# Reshaping an antibody interface against NrdH-redoxin

Target, an archaeal NrdH-redoxin: MKVRIYTTPRCPKCKILKKFLARKGIQFEELNLEDSDVAAELIMRDVFDLTTPILEIGEKLYLEDDLFNNDELNVEKLERILK

Starting antibody Fv: VH: DVQLQESGPSLVKPSQTLSLTCSVTGDLVSSNAWSWIRKFPGNRLEYMGYVSRSGTGGYNPSLKSRISITRDTSKNQYYLDLNSVTTEDTATYYCANEMLVYWGQGTLVTVSA VL: DIVLTQSPATLSVTPGNSVSLSCRASQSITNFLHWYQQKSHESPRLLIKFASESMSGIPSRFSGSGSGTDFTLSINSVETEDFGMYFCQQLLRSLYTFGGGTKLEIK

Here is the predicted structure of the unmutated complex.
């Protein structure tokens, strides 16, 4: 199972998500969305809101508003996604 | 290289539908998202909307009930339809790729009686 | 929605002098900002992508800087071919928005 996180510098929500995945023992690749090639790839996949973090599991993408309720991580949803 | 060319009428009467075509060469319409943008007199740019890679349109809320952006992958073209135009829709209309790197040369459309 | 405010609206300059054009975003857009030049009777030309990355073929006198909410396009030693309109555009969210533009004109 391939797991990627798309992040930007100085992103508190990105730190929260990485911490959660690390505590679950999940290995992941981190991609910097300030890299224009990374951003362009997501745009070409019809990702039209680049607010970080963005989580990729397999070929599915989960956007920031899928992962957080306001400023709180949606743990119940993430545990379902990661099953 | 990717080239885009707008075509359609230069004069449209109020209350009619403005219909424009963008012909794309150097890329497949099915492989990307494509945009329409217009420039009003006075140099204001407005992003009108897009047709996505899946063929779904996304539209500026100010135009929502009047606009449709569609495509024909067999002709390698995509289209703008803007209903119920008024003189306030007089503008130069541009087609462009999804990241607005490649633009057509633009077509001036005047809405007048 | 993300509002981009460009200033000044008009900038008069003698060729050979340097200028800076401002674009301010109503919320952080990180580096998701493009700069365009549009000369009379031409289509917009992308100069700078992602705040600071110059497009191929753009003269080195053009440079972009900034992140978050405050962005600058700098033109060192303005040439007569540089006069025209300059627009900023955000790419954080689709239904992209443009700034109101800065007209660069000869003094």
């Amino acid at each position: 199972m391939k797991v990627r996180i798309y992040t930007t510098p100085r992103c508190p929500k990105c730190k929260i998500l990485k911490k959660f995945l690390a505590r679950k023992g999940i290995q992941f690749e981190e991609l910097n969305l300030e890299d224009s090639d990374v951003a362009a790839e997501l745009i070409m996949r019809d990702v039209f809101d680049l607010t970080t973090p963005i989580l990729e599991i397999g070929e599915k993408l989960y956007l920031e508003d899928d992962l957080f309720n306001n400023d709180e991580l949606n743990v119940e949803k993430l545990e379902r996604i990661l099953k | 290289d990717v080239q885009l060319q707008e075509s359609g009428p230069s004069l449209v009467k109020p209350s009619q539908t403005l219909s424009l075509t963008c012909s794309v060469t150097g890329d497949l319409v099915s492989s990307n998202a494509w945009s329409w943008i217009r420039k009003f007199p006075g140099n204001r740019l407005e992003y009108m909307g897009y047709v996505s890679r899946s063929g779904t349109g996304g539209y500026n809320p100010s135009l929502k009930s009047r606009i449709s952006i569609t495509r024909d992958t067999s002709k390698n073209q995509y289209y703008l339809d803007l209903n119920s135009v008024t003189t306030e829709d007089t503008a130069t209309y541009y087609c462009a790729n999804e990241m607005l790197v490649y633009w057509g040369q633009g077509t001036l459309v005047t809405v007048s009686a | 929605d993300i509002v981009l405010t460009q200033s000044p609206a008009t900038l008069s300059v003698t060729p050979g002098n340097s200028v800076s054009l401002s674009c301010r975003a109503s919320q952080s857009i990180t580096n998701f900002l493009h700069w365009y030049q549009q000369k009379s009777h031409e289509s917009p030309r992308l100069l700078i992508k992602f705040a600071s990355e110059s497009m191929s073929g753009i003269p080195s006198r053009f440079s972009g800087s900034g992140s978050g909410t405050d962005f600058t396009l700098s033109i060192n030693s303005v040439e007569t071919e540089d006069f025209g309109m300059y627009f900023c555009q955000q790419l954080l969210r689709s239904l992209y928005t443009f700034g109101g533009g800065t007209k660069l004109e000869i003094k």

The site comprised a helical face (Ser36, Ala39, Ala40, Ile43, Met44) and neighbouring loops (Thr8, Leu33, Glu34 and Asp46 through Thr51). Initially, the heavy chain covered the end of the helix, Asp46 and Phe48, while the light chain met the start of the helix and made backbone hydrogen bonds with Phe48 and Leu50.

Antibody residues carry H: for heavy or L: for light, and target residues have no prefix. Numbering is sequential along each chain. Each variant was built on the best design so far, called the reference. All structures and outcomes were computational predictions, assessed at the interface, and none was measured.

## 1. L:Leu91→Val

With L:Leu91→Val, predicted association with the target deteriorated sharply, and the starting design remained the reference. This CDR-L3 leucine had only grazed Leu50, yet the valine variant could not be placed reliably on the target. So slight a contact did not explain the loss; the leucine may have supported the surrounding loops.

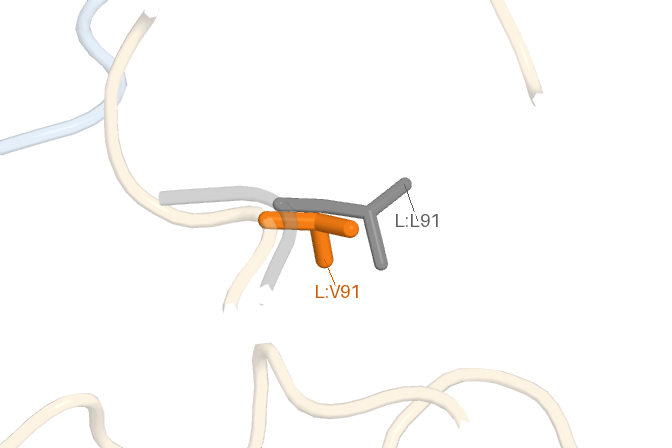
Close-up of L:Leu91→Val, with the old side chain gray and the new one orange; target residues, otherwise blue, are too distant to appear. These views use one predicted model apiece and draw its polar contacts as dashes; the discussion ignores those that don't recur across predictions.

## 2. L:Thr30→Val

Once L:Thr30→Val was made, the reference was outperformed as a predicted binder, and the change was kept. In CDR-L1, threonine had scarcely reached Thr8 and Glu34, whereas valine packed against both. Replacing a hydroxyl with a methyl probably suited the carbon portions of those residues. Elsewhere, H:Arg53 gained a salt bridge to Asp46 and L:Phe32 reached Ala39, while H:Glu98 lost its packing against Met44.

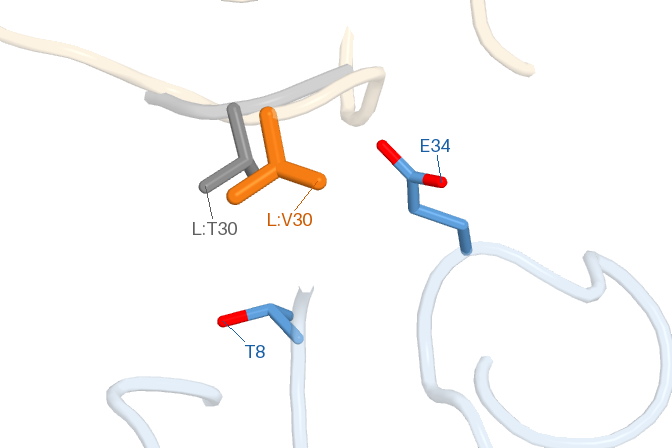
L:Thr30→Val beside target Thr8 and Glu34.

## 3. L:Glu53→Gln

Computed scoring placed L:Glu53→Gln far below the reference. Both side chains hydrogen-bonded to Ser36 from CDR-L2, so the visible losses lay elsewhere: the H:Arg53 salt bridge to Asp46, H:Ser52 packing against Phe48, and the L:Ser94 bond to the Phe48 backbone. Removing the charge may have shifted how the whole Fv sat.

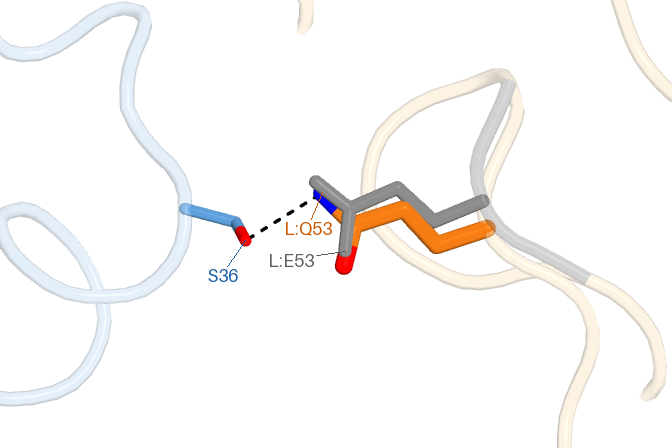
L:Glu53→Gln beside target Ser36.

## 4. H:Ser52→Ile + H:Arg53→Val + L:Asn31→Gln + L:Arg93→Pro

With these four changes, modelled association became much worse, and no dependable binding orientation emerged. In the reference, H:Ser52 touched Phe48, L:Asn31 bonded to the Glu34 backbone, and H:Arg53 and L:Arg93 formed salt bridges with Asp46 and Asp49, respectively. Stripping polar partners from an acidic loop was a plausible cause, as was proline constraining CDR-L3, but no single change could be blamed.

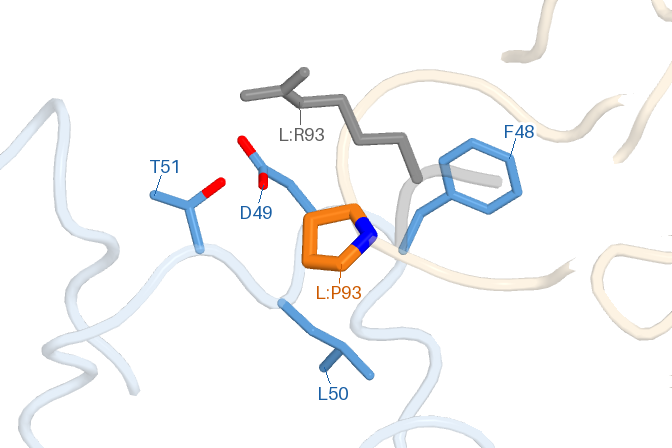
L:Arg93→Pro with target Phe48, Asp49, Leu50 and Thr51.

## 5. H:Glu98→Ile

After H:Glu98→Ile, the reference was outperformed by a wide predicted margin, and this variant replaced it. The CDR-H3 glutamate had rested against Ile43, and isoleucine contacted both Ile43 and Phe48. A hydrocarbon presumably suited this greasy patch better than a carboxylate, which is costly to remove from water. Meanwhile, H:Ser54 gained hydrogen bonds to Asp46, and H:Arg53 gave up its Met44 contacts and its packing against Asp46.

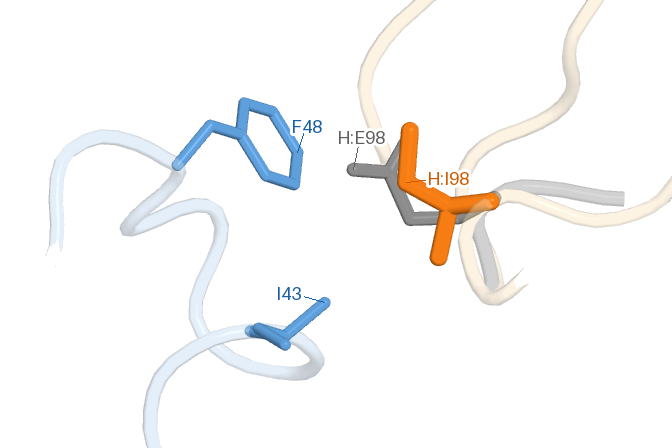
H:Glu98→Ile with target Ile43 and Phe48.

## 6. H:Ser52→Asp + H:Arg53→Thr + H:Ser54→Lys + L:Leu95→Pro

The prediction placed this combination above the reference, and all four changes were carried forward. In CDR-H2, H:Thr53 kept the backbone hydrogen bond to Asp46 and added a side-chain bond and packing, while H:Lys54 replaced serine's hydrogen bonds with a salt bridge. H:Asp52 retained contact with Phe48 but brought a like charge near Asp46, perhaps offset by the lysine.

Neither residue at L:95 touched the target steadily. Elsewhere, H:Met99 gained packing against Ala40 and L:Ser94 lost it against Phe48. Closer engagement of Asp46 probably helped, though the credit belonged to the set.

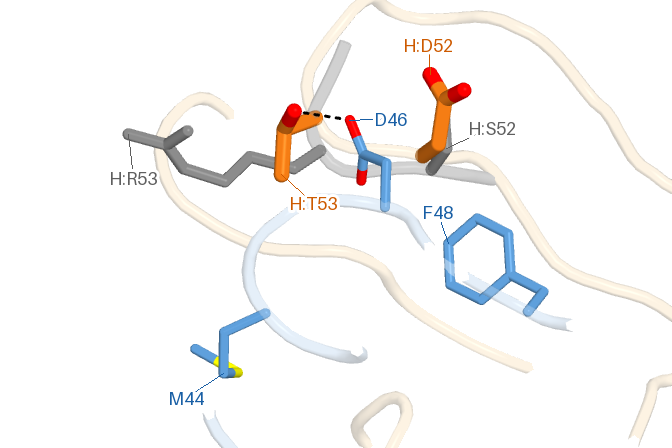
H:Ser52→Asp + H:Arg53→Thr with target Met44, Asp46 and Phe48.

## 7. L:Ser94→Gln

With L:Ser94→Gln, predicted association held about steady, so serine stayed. Glutamine preserved the main-chain hydrogen bond to Phe48 and added packing against that residue, but H:Ala33 lost its own Phe48 contact. One contact seemed to have been traded for another.

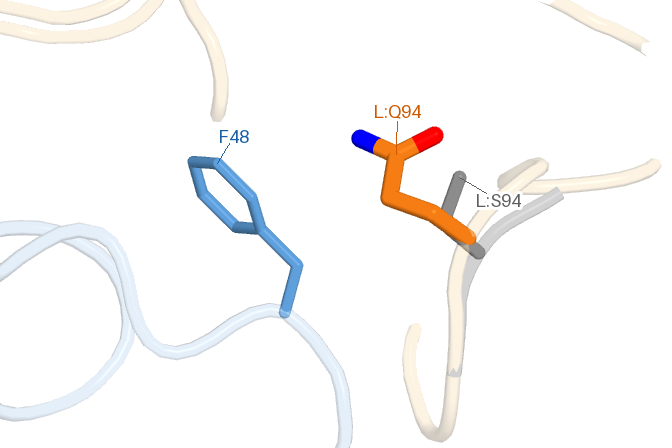
L:Ser94→Gln beside target Phe48.

## 8. H:Ala33→Phe

When H:Ala33→Phe was introduced, the reference remained the better predicted binder. The CDR-H1 alanine had touched Phe48; phenylalanine also reached Ile43, and L:Tyr96 gained a bond to the Phe48 backbone. However, H:Ile98 lost both Ile43 and Phe48, suggesting that the ring competed for space that was already well filled.

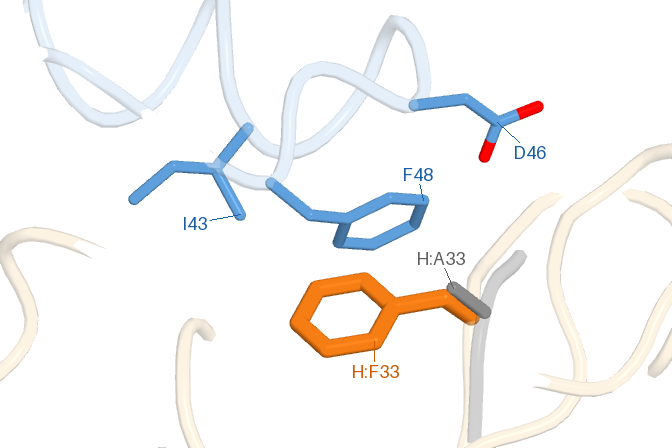
H:Ala33→Phe with target Ile43, Asp46 and Phe48.

## 9. L:Arg93→Lys

Computed scoring put L:Arg93→Lys roughly level with the reference, and arginine was retained. Both residues lay against Asp49. A long, positive side chain of either kind apparently served, with no particular need for the guanidinium group.

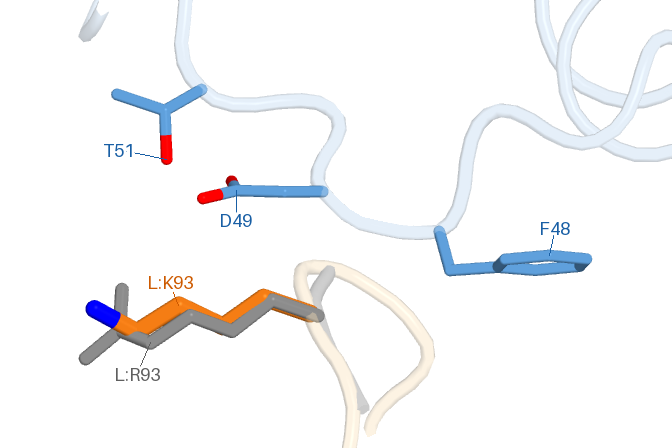
L:Arg93→Lys with target Phe48, Asp49 and Thr51.

## 10. H:Tyr50→Arg + H:Ile98→Thr + L:Phe32→Arg + L:Phe50→Val

With this set, predicted association fell steeply, leaving no trustworthy model of the complex. H:Tyr50 had contacted Phe48, H:Ile98 had spanned Ile43 and Phe48, L:Phe32 had covered Leu33, Ala39 and Leu50, and L:Phe50 had lain over Ser36 and Ala39. Removing three rings and introducing two charges probably mismatched this largely nonpolar surface, although the individual effects could not be separated.

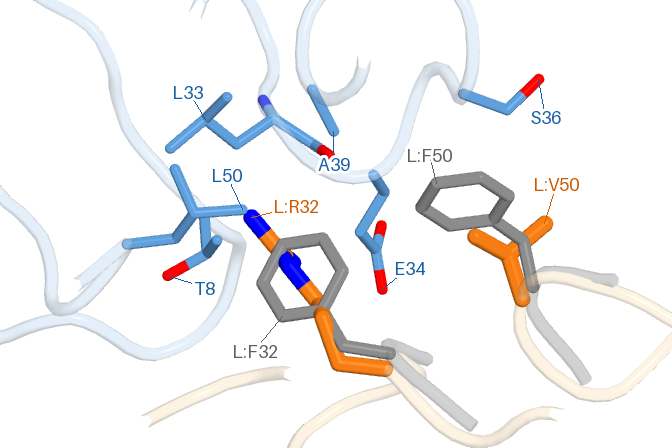
L:Phe32→Arg + L:Phe50→Val, overlaid on the earlier design's pose, with target Thr8, Leu33, Glu34, Ser36, Ala39 and Leu50.

## 11. H:Leu100→Gly

After H:Leu100→Gly, the reference was about matched as a modelled binder and stayed in place. This CDR-H3 position made no persistent target contact in either form. H:Ile98 lost Ile43 and H:Met99 lost Ala40, possibly balanced by a new bond from L:Tyr96 to the Phe48 backbone.

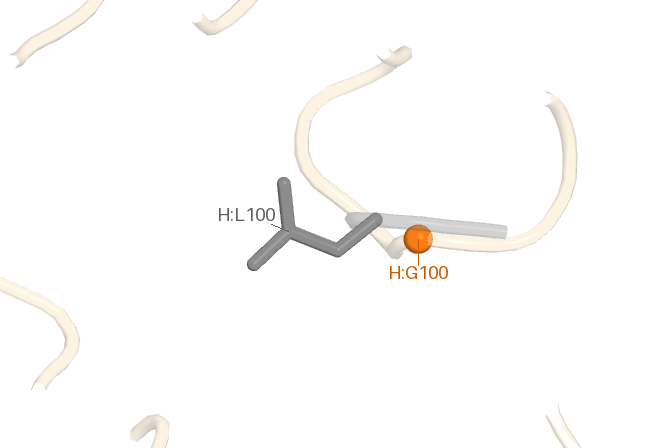
H:Leu100→Gly, with no target residue near enough to draw.

## 12. H:Ser30→Thr

The calculation placed H:Ser30→Thr about even with the reference, and it was not adopted. Neither side chain engaged the target consistently from this part of CDR-H1, so the extra methyl presumably had nothing to work against.

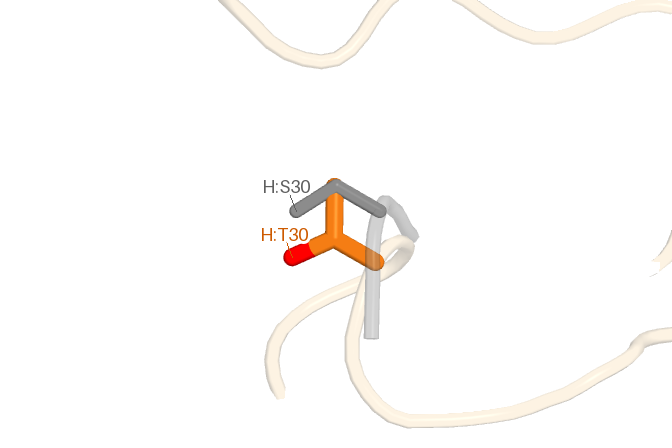
H:Ser30→Thr, with no target residue within drawing range.

## 13. H:Met99→Leu

With H:Met99→Leu, expected association was essentially unchanged, and methionine stayed. Leucine kept the CDR-H3 contacts with Ala40 and Ile43 and added Met44. The helix seemed to accept either hydrophobic shape without rewarding the extra contact.

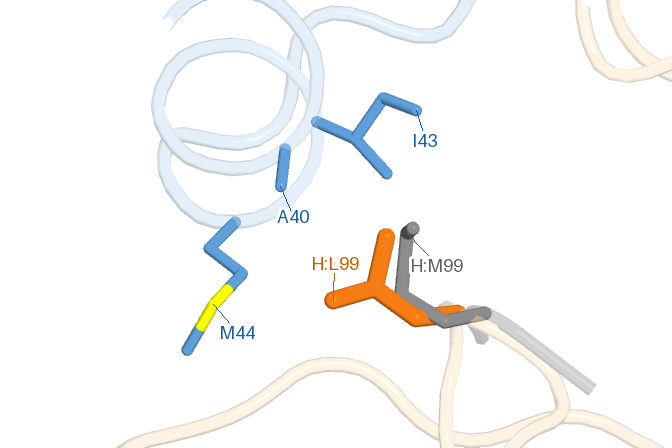
H:Met99→Leu with target Ala40, Ile43 and Met44.

## 14. H:Asn32→Ile

Making H:Asn32→Ile gave a predicted binder that roughly equalled the reference without replacing it. Asparagine in CDR-H1 had only brushed Met44, whereas isoleucine settled against it. As in the previous variant, more packing on Met44 appeared to be worth little.

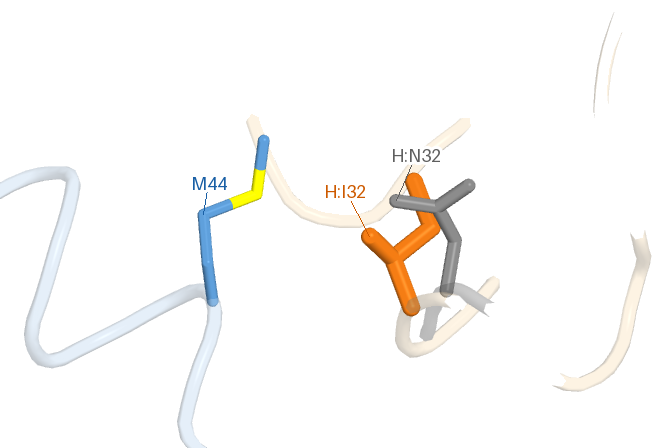
H:Asn32→Ile beside target Met44.

## 15. H:Tyr50→Gln + H:Asp52→His + L:Leu92→Met + L:Arg93→Ala

Computed scoring put these changes below the reference. H:Gln50 hardly reached Phe48, where tyrosine had packed. H:His52 kept its Phe48 contact and removed the like charge near Asp46, but Asp46 lost the H:Lys54 salt bridge and packing from H:52 and H:Thr53, gaining only a backbone bond from the lysine.

In CDR-L3, L:Met92 preserved the Leu50 contacts and added Thr51, and L:Ala93 still touched Asp49. The contacts therefore suggested a heavy-chain cause, although no change was isolated.

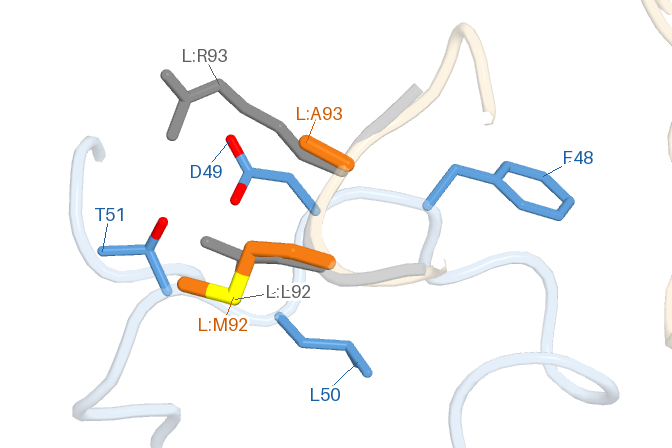
L:Leu92→Met + L:Arg93→Ala with target Phe48, Asp49, Leu50 and Thr51.

## 16. H:Ile98→Val

With H:Ile98→Val, modelled association more or less held, and isoleucine was retained. The shorter valine lost Ile43 but still met Phe48. This suggested that the earlier gain at H:98 came from removing the carboxylate or reaching Phe48, more than from covering Ile43.

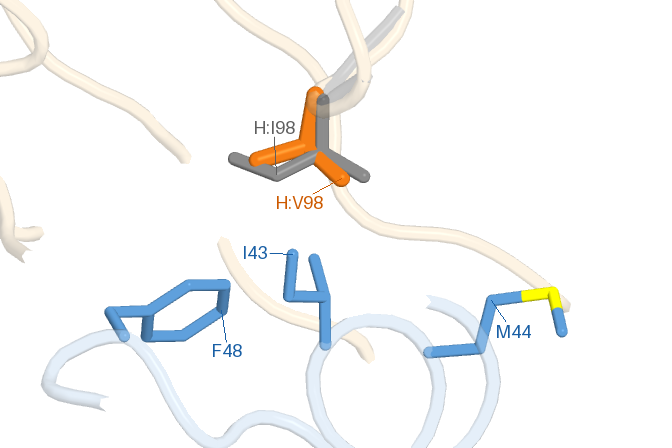
H:Ile98→Val with target Ile43, Met44 and Phe48.

## 17. L:Phe50→Ser

After L:Phe50→Ser, the reference was approximately matched in predicted binding and was kept. The CDR-L2 ring had covered Ser36 and Ala39, while serine merely skimmed Ser36. That packing appeared dispensable, which made this position a less likely source of the collapse in variant 10.

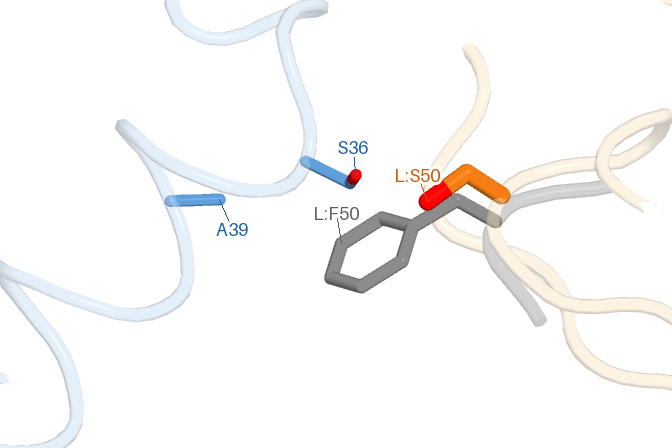
L:Phe50→Ser with target Ser36 and Ala39.

## The final design and what the target favored

The best design overall was variant 6: VH: DVQLQESGPSLVKPSQTLSLTCSVTGDLVSSNAWSWIRKFPGNRLEYMGYVDTKGTGGYNPSLKSRISITRDTSKNQYYLDLNSVTTEDTATYYCANIMLVYWGQGTLVTVSA VL: DIVLTQSPATLSVTPGNSVSLSCRASQSIVNFLHWYQQKSHESPRLLIKFASESMSGIPSRFSGSGSGTDFTLSINSVETEDFGMYFCQQLLRSPYTFGGGTKLEIK

It carried L:Thr30→Val + H:Glu98→Ile + H:Ser52→Asp + H:Arg53→Thr + H:Ser54→Lys + L:Leu95→Pro. Its predicted binding was far better than that of the starting Fv, and its interface was modelled with confidence.

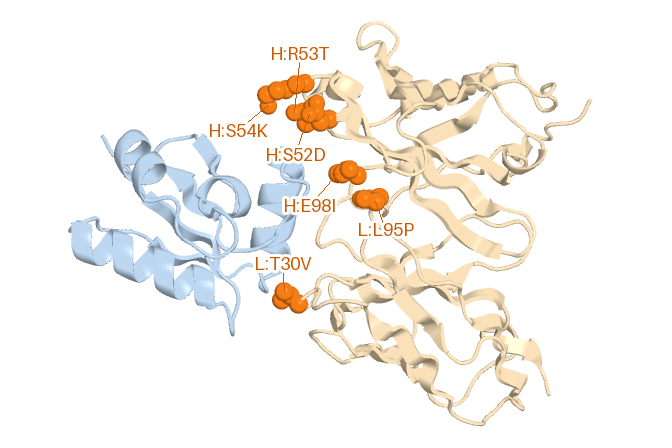
The final complex, with the target pale blue, the binder pale orange and side chains that differ from the start as orange spheres.

The predictions favored a nonpolar surround for Phe48: isoleucine or valine at H:98, a small residue at H:33 and probably an aromatic at H:50. Beside it, they favored hydrogen-bond donors and a positive charge facing Asp46, supplied by H:Thr53 and H:Lys54 as part of a combined change. Methionine or leucine at H:99 served against the helix.

On the light chain, the models preferred valine at L:30, glutamate at L:53 and leucine at L:91, despite that leucine's minimal contact. The best design also kept L:Phe32 over Leu33, Ala39 and Leu50, and backbone bonds from L:Leu92 and L:Ser94 to Leu50 and Phe48.

Extra packing against Met44 brought no clear predicted benefit. The predictions argued against a carboxylate at H:98, a bulky ring at H:33, neutralizing L:Glu53, shortening L:Leu91, and replacing several of the interface's aromatic or polar partners at once.